Scientist: The site on this target has a single histidine, with an aspartate from the binder's first loop against it. The target is a DNA helicase from Bacillaceae, perhaps one domain of it, and the binder is a nanobody. These are the starting sequences, numbered straight along each chain rather than by an antibody scheme.
Target: MTNKIPRKTLKRIEEDIENNNLGKARDRLHGLIFTYPNELHLRKKLGDIYYTLQYPEMAGRYWYLEEHKVKL
Starting nanobody: QVQLVESGGGLVQAGGSLRLSCAASGFIDGLDYLGWYRQAPGKEREFVAAISQISDRTYYADSVKGRFTISRDNAKNTVYLQMNSLKPEDTAVYYCAVIRTLLSLSPSSVDYWGQGTQVTVSS

Modelled complex:
Amino acid sequence: MTNKIPRKTLKRIEEDIENNNLGKARDRLHGLIFTYPNELHLRKKLGDIYYTLQYPEMAGRYWYLEEHKVKL
Amino acid sequence: QVQLVESGGGLVQAGGSLRLSCAASGFIDGLDYLGWYRQAPGKEREFVAAISQISDRTYYADSVKGRFTISRDNAKNTVYLQMNSLKPEDTAVYYCAVIRTLLSLSPSSVDYWGQGTQVTVSS
């Protein structure tokens, strides 16, 4: 559940995505995954960001990690 | 799995108002948006409105700005669409949606759809 992650951090990711600062959103999601390795849904979001950035290999990698419940 | 149940559709005269409700159950990613798409006969589903679960920021298609208001209940996972100043062009099936991203407004950005509720606006 996202209630473990600070709302301010989630708002910053949302703002970065809305402002088309996808590199910043990507970097913040990587940091969150490091801090909250059991929050598997973050990998889905990271995959979505990589897909939008036109990096489908990376997108597939993170979608795979979420789909197979891989904890880091 | 997520289940989305719409209600509140119906027949209304032009210039009138309707309020749609969508009750959601199941797990919804907090980074997803809750919102509405609509589909008129012979057309593709088009984005109407969305609300962020994080910030409560709202987003609207240009065709509905100033007339429609999306909101969310504090009891969570319930979203409303207040539709004012309705026009015949608003006639469509309205779908509640869990939306992965607003970077593309394509229906392919939607993870879960409701069953739809008919809104008919007569002249």
What is known about how they meet?

Colleague: Everything here, structures and binding effects alike, is computed, not measured. In the model, that histidine is H41, and the binder's D29 hydrogen-bonds to it. The site is mostly helical and mixes acids (E14, E18, D48), bases (R7, K11, K44, K45) and greasy residues (L10, I17). All three binder loops take part: D32 in CDR1 pairs with K45, R57 in CDR2 with E18, and R100 and D111 in CDR3 with D48 and K44.

Scientist: The first candidate is S52H+D111W. S52, in CDR2, hydrogen-bonds to E14, and D111, late in CDR3, forms a salt bridge with K44. What happens when both change?

Colleague: Predicted affinity is lower, so the baseline stays as it is. Neither new side chain gets a placement the model can be trusted on. Tryptophan carries no charge to pair with K44, which may be part of the cost, but the two edits can't be separated.

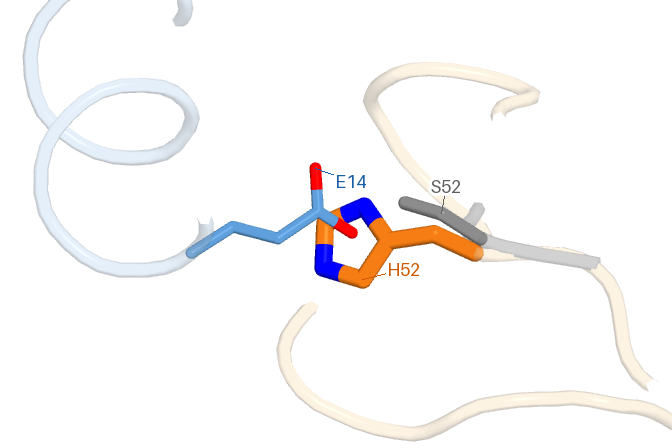
S52H laid onto the earlier design's pose, with the old side chain gray, the new one orange and the target's E14 blue. These views use one predicted model apiece and draw its polar contacts as dashes; the text follows the consensus of the predictions, so the two can differ.

Scientist: Next is I54S+Y59P, both in CDR2. I54 packs against L10 and K11 while its backbone hydrogen-bonds to R7. Y59 packs on E18 and hydrogen-bonds to it.

Colleague: The modelled interaction gets weaker, and neither edit is kept. Again the new residues have no reliable position. Serine is smaller and more polar than isoleucine, so it probably offers L10 less, though the proline changed alongside it and the loss can't be assigned.

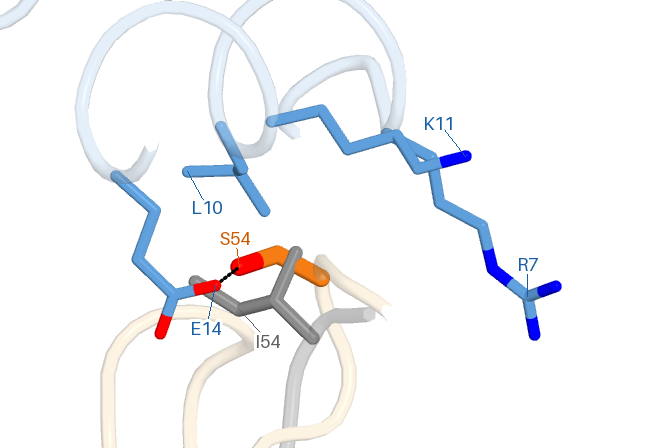
I54S in close-up, with the target's R7, L10, K11 and E14.

Scientist: What about position 54 alone, as I54D? The isoleucine's contacts are the same: L10, K11 and the backbone bond to R7.

Colleague: That edit is predicted to diminish binding, and the baseline keeps I54. The aspartate's placement is uncertain. A likely reason is that a charged group is a poor partner for greasy L10.

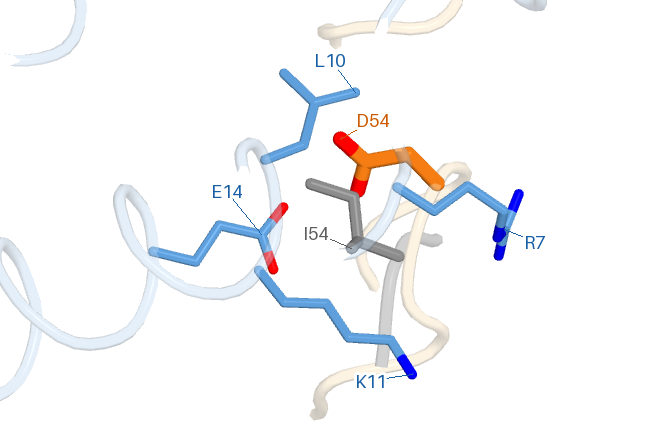
I54D in close-up, with the target's R7, L10, K11 and E14.

Scientist: Then G30D+I54V. G30, in CDR1, has only a glancing contact with T2, and I54 is still the residue against L10 and K11.

Colleague: This pair is predicted to boost binding, and both edits join the baseline. D30 now packs on L10, and V54 packs on L10, K11 and E14. Valine is still greasy, which plausibly suits L10, but nothing here shows how much each edit contributes.

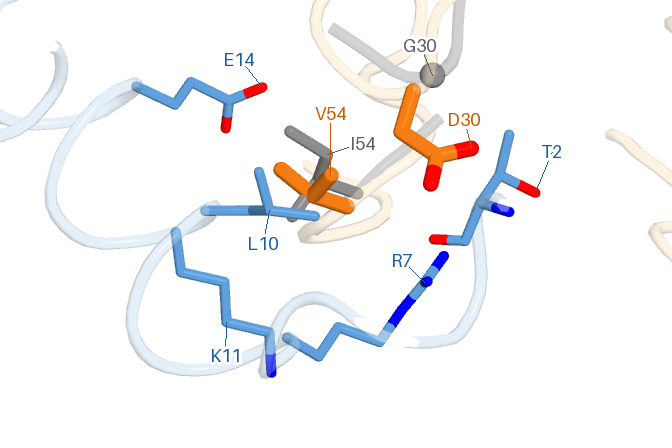
I54V and G30D in close-up, with the target's T2, R7, L10, K11 and E14.

Scientist: With D30 and V54 in place, the next candidate is Y33R. Y33 sits at the end of CDR1, packing on E14 and hydrogen-bonding to E18.

Colleague: Here the complex is predicted to be stabilized, and R33 is carried forward. The arginine forms a salt bridge with E18, so a positive charge facing an acid is the natural explanation. CDR3 shifts as well: T101 gains a hydrogen bond to D48, while R100 loses its salt bridge with that same residue.

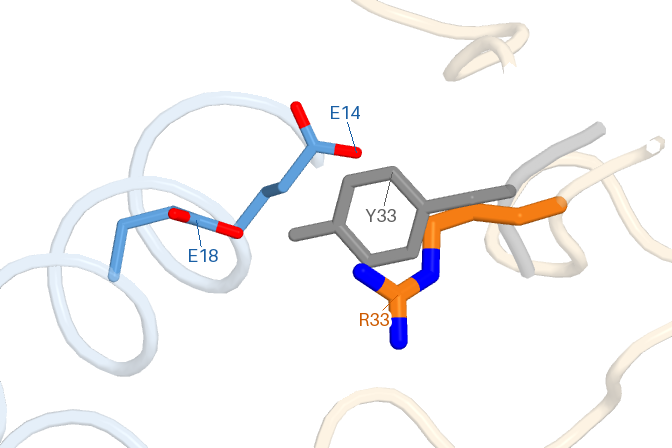
Y33R in close-up, with the target's E14 and E18.

Scientist: Now D30A+Q53W. D30 packs on L10, and Q53, in CDR2, makes a backbone hydrogen bond to R7.

Colleague: Predicted affinity is much lower, so D30 and Q53 stay. A30 still packs on L10, whereas W53 finds no lasting contact with the target. The bulky tryptophan may disturb its surroundings, but with two edits together that remains a guess.

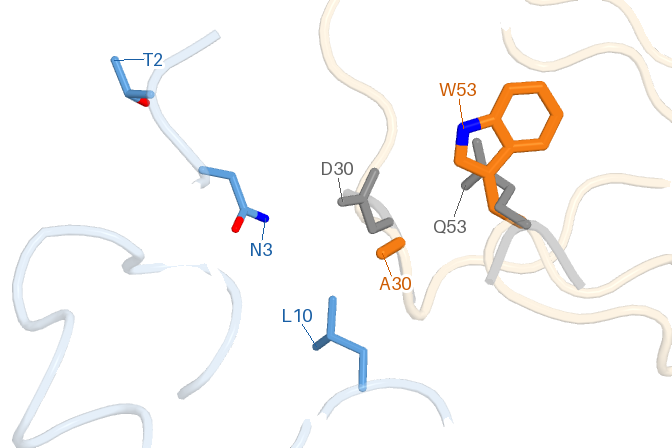
D30A and Q53W in close-up, with the target's T2, N3 and L10.

Scientist: Back to position 54, with V54K. The valine packs on L10, K11 and E14, and its backbone now bonds to R7. Could a lysine reach E14?

Colleague: The modelled interaction gets far weaker, and V54 remains. The model gives no dependable position for the lysine, so a link to E14 can't be claimed. With R7 and K11 close by, repulsion between like charges is a reasonable inference.

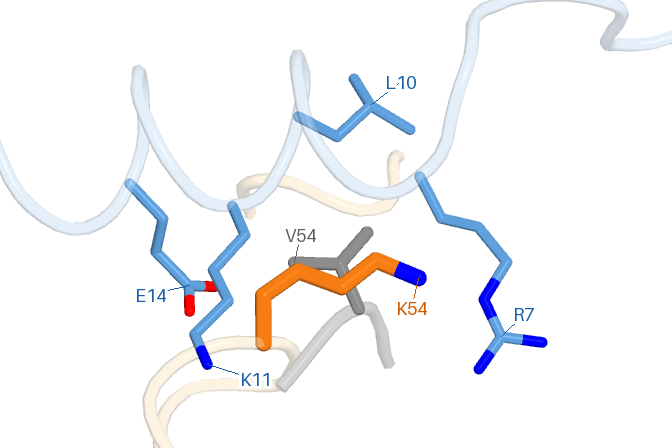
V54K in close-up, with the target's R7, L10, K11 and E14.

Scientist: The neighbouring residue is next, as S55K. S55 is a small CDR2 side chain that hydrogen-bonds to E14.

Colleague: That is predicted to destabilize the complex by a large margin, and the baseline holds on to S55. Opposite charge alone would favor lysine beside E14, yet its pose is unclear. Perhaps the long side chain doesn't fit where a small serine does.

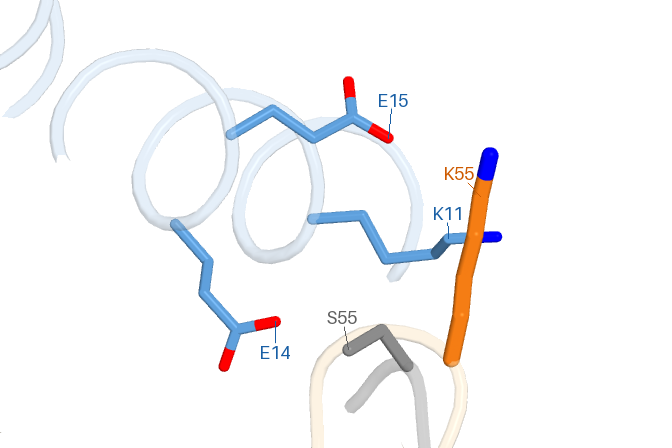
S55K laid onto the earlier design's pose, with the target's K11, E14 and E15.

Scientist: In CDR1 there is L31T. L31 packs on L10 and on K45.

Colleague: Binding is predicted to diminish, and L31 stays. On paper the threonine does well, keeping both contacts and adding a hydrogen bond to K45. But it is smaller and less greasy, so it probably buries less against L10. Elsewhere F27 loses H41 and R100 loses its packing on K44, although D30 gains a salt bridge with R7.

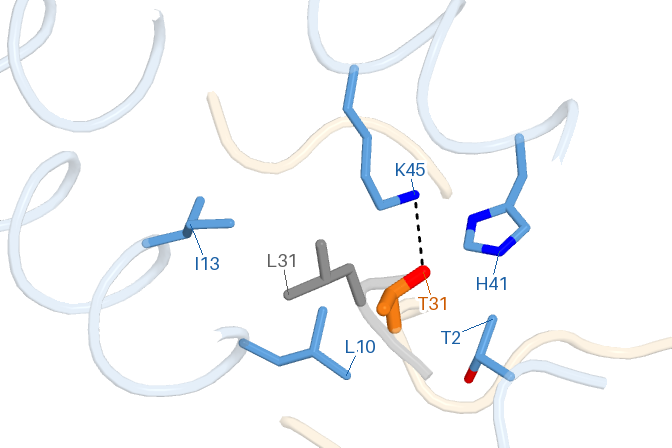
L31T in close-up, with the target's T2, L10, I13, H41 and K45.

Scientist: The next candidate is F27I+D30E, also in CDR1. F27 packs on H41, and D30 packs on L10.

Colleague: Predicted affinity is lower, and neither edit is carried forward. E30 keeps the contact with L10, but I27 has no steady partner. Losing the aromatic ring beside H41 may matter, though the pair doesn't isolate it.

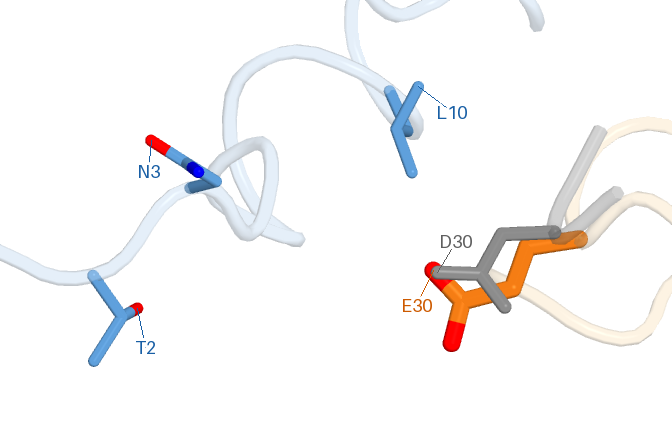
D30E in close-up, with the target's T2, N3 and L10.

Scientist: Position 54 again, now V54Y. The valine's partners haven't changed: L10, K11 and E14, plus the backbone bond to R7. Would an aromatic ring cover more of that patch?

Colleague: Not according to the predictions, which make the interaction far weaker, so V54 stays. The tyrosine isn't placed with any confidence. It is much larger than valine, and crowding is the likeliest explanation.

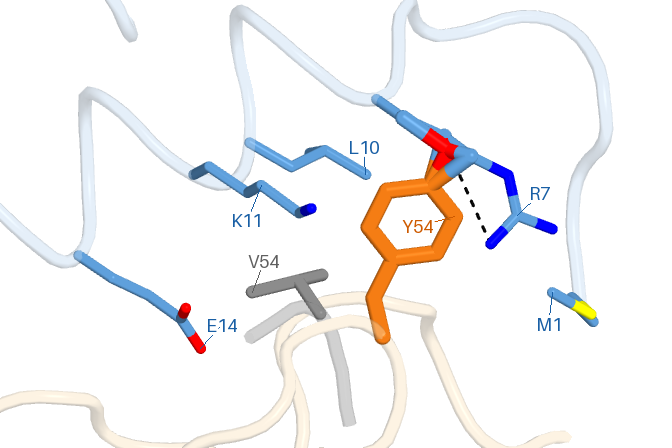
V54Y in close-up, with the target's M1, R7, L10, K11 and E14.

Scientist: Moving to CDR3, T101G. T101 hydrogen-bonds to D48, and glycine has no side chain to do that.

Colleague: Even so, the edit is predicted to boost binding, and G101 enters the baseline. The glycine itself has no steady contact. L31 picks up packing on I13 and E14, while R100 loses its backbone bond to K45. The contacts don't fully explain the gain; glycine's flexibility may let the loop settle better.

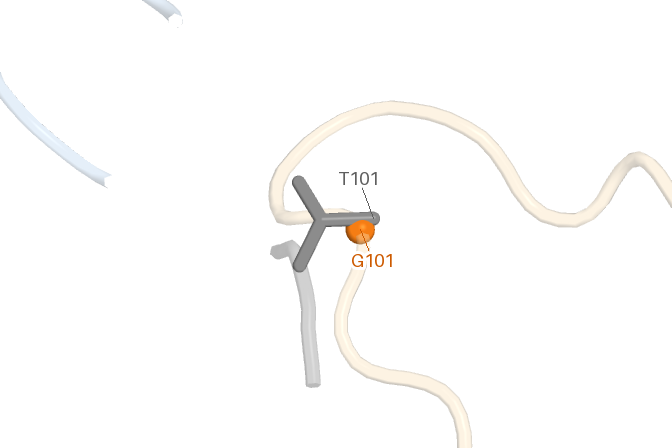
T101G, with the old binder laid onto the new pose; no target residue is close enough to be drawn.

Scientist: On that background comes D30P. D30 still packs on L10 from CDR1.

Colleague: The complex is predicted to be more stable, and P30 replaces D30 in the baseline. The proline also packs on L10, and being uncharged it is probably a better match for a greasy leucine. D29 regains packing on H41 and L103 packs on I17, while Q53 gives up its backbone bond to R7.

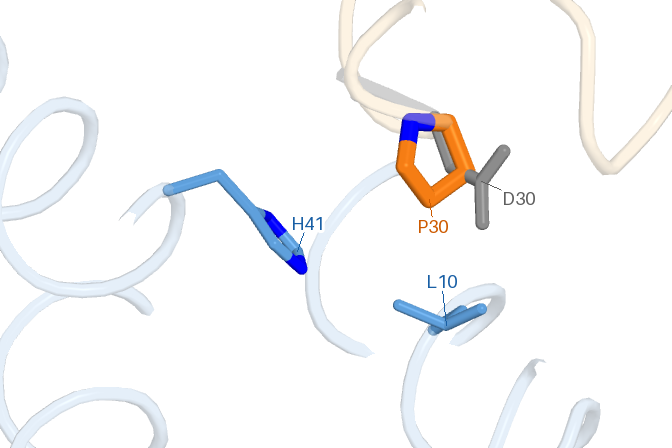
D30P in close-up, with the target's L10 and H41.

Scientist: Next, R33F+V54I. R33 holds a salt bridge with E18, and V54 packs on L10, K11 and E14 with its backbone bonded to R7.

Colleague: Predicted affinity drops a long way, and R33 and V54 both stay. I54 reproduces all of the valine's contacts, but F33 only grazes E14 and E18. Phenylalanine can't replace the charge pairing with E18, a plausible cause, although the edits weren't tried separately on this baseline.

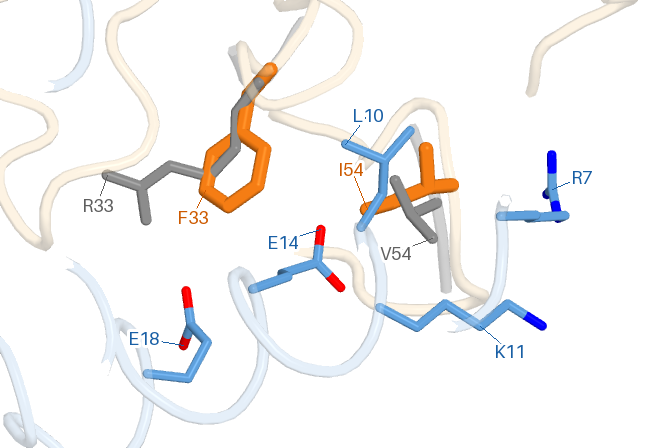
V54I and R33F in close-up, with the target's R7, L10, K11, E14 and E18.

Scientist: And D32L? D32, in CDR1, has a salt bridge with K45.

Colleague: It is predicted to destabilize the complex severely, so D32 is retained. L32 hardly meets K45, and an uncharged side chain can't form the salt bridge, which likely accounts for much of the loss. D29 also loses its hydrogen bond to H41, and R100 its packing on K44 and D48.

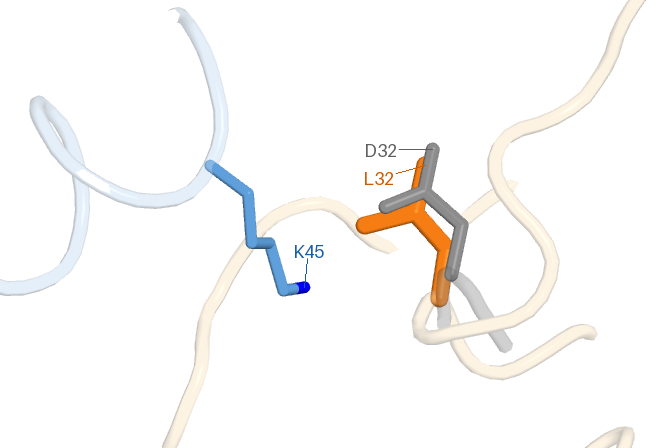
D32L in close-up, with the target's K45.

Scientist: Then F27R, a single edit at the start of CDR1, where the phenylalanine packs on H41.

Colleague: The modelled interaction gets weaker, and the baseline keeps F27. The arginine leaves H41 and makes only slight contact with E39. Its positive charge finds no firm partner there, which probably doesn't make up for the lost aromatic packing.

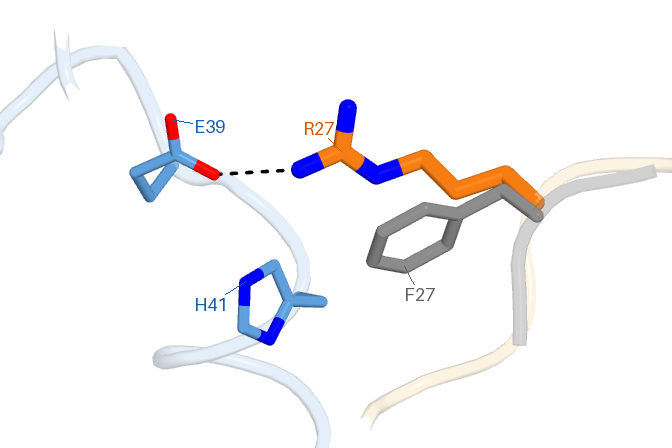
F27R in close-up, with the target's E39 and H41.

Scientist: In CDR2, Y59I. Y59 packs on E18 and hydrogen-bonds to it.

Colleague: Binding is predicted to stay about the same, and the baseline doesn't change. That is notable, because I59 has no steady contact with the target at all. R33 still pairs with E18, so the tyrosine's share may be small.

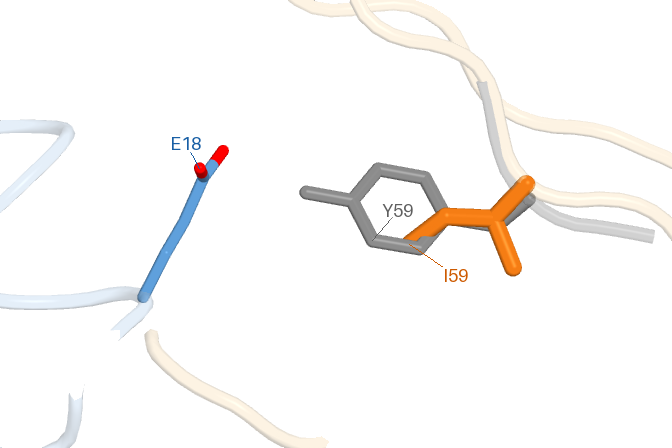
Y59I in close-up, with the target's E18.

Scientist: Now F27D+L102M. F27 packs on H41, and L102, in CDR3, packs on I17, D48 and I49.

Colleague: Together they are predicted to diminish binding sharply, and neither is adopted. M102 keeps all three of the leucine's contacts, while D27 has no steady one. The lost aromatic contact with H41 is the likelier culprit, but the pair leaves that unproven.

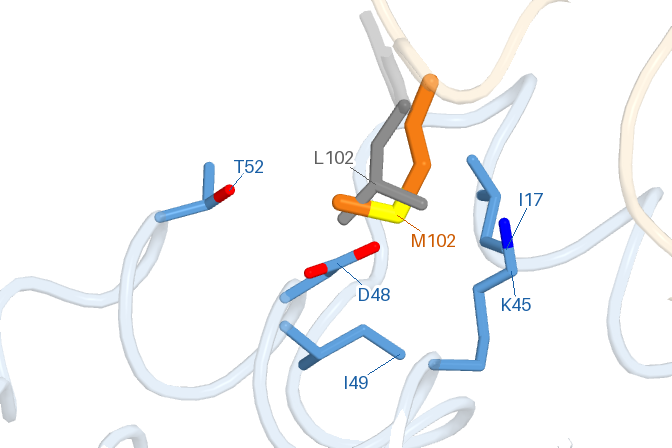
L102M in close-up, with the target's I17, K45, D48, I49 and T52.

Scientist: Finally, Y59F, which keeps the ring but drops the hydroxyl that lets tyrosine hydrogen-bond to E18.

Colleague: Predicted affinity is essentially level, and Y59 stays. F59 just skims E18. Small changes elsewhere go both ways: V54 packs on R7, while D29 loses its hydrogen bond to H41. As with isoleucine, the contact between Y59 and E18 seems to add little.

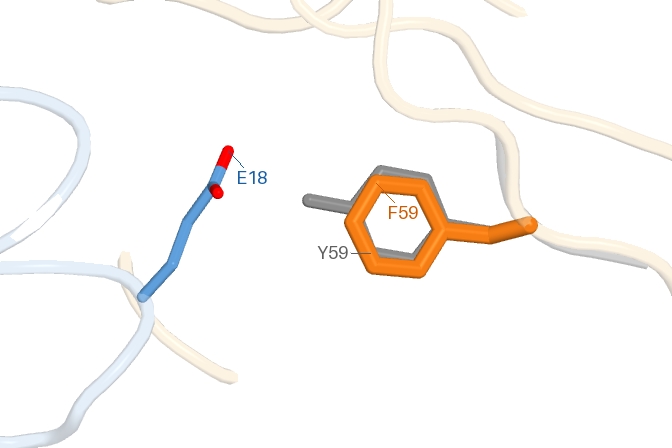
Y59F in close-up, with the target's E18.

Scientist: So which design stands at the end?

Colleague: The baseline with G30P, Y33R, I54V and T101G relative to the start. It is predicted to bind far more strongly than the starting nanobody.
Final nanobody: QVQLVESGGGLVQAGGSLRLSCAASGFIDPLDRLGWYRQAPGKEREFVAAISQVSDRTYYADSVKGRFTISRDNAKNTVYLQMNSLKPEDTAVYYCAVIRGLLSLSPSSVDYWGQGTQVTVSS

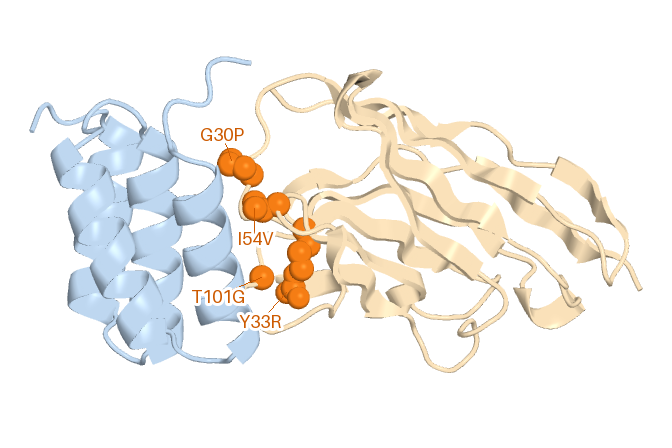
The whole final complex, with the target pale blue, the binder pale orange, and the side chains that differ from the start as orange spheres.

Scientist: What does this target want from a binder, then?

Colleague: The predictions favor matching each patch in kind. Around L10, position 54 needs a compact, greasy side chain. Valine is the one kept; aspartate, lysine and tyrosine each fare worse alone, and serine does so alongside another edit. Position 31 favors leucine over threonine, and position 30 favors proline over aspartate.

The charged spots need the opposite sign facing them. Position 33 favors arginine toward E18, and position 32 an aspartate toward K45. R100 with D48 and D111 with K44 follow the same logic, but R100 was never varied and D111 changed only together with S52.

Scientist: And the histidine?

Colleague: Position 27 favors an aromatic ring against H41. Arginine alone is predicted to be worse, and isoleucine and aspartate also lose, though each came with a second edit. Position 55 favors a small serine near E14, not a lysine.

Scientist: Where is there freedom, and what should be avoided?

Colleague: Position 59 looks tolerant, since phenylalanine and isoleucine both hold level. At 101, glycine is favored even though it gives up a hydrogen bond, so counting contacts isn't enough. The things to avoid are charge or bulk at 54, a long side chain at 55, and loss of the acid at 32. Tryptophan at 53 is suspect too, but it was tried only with D30A, so that doubt stays.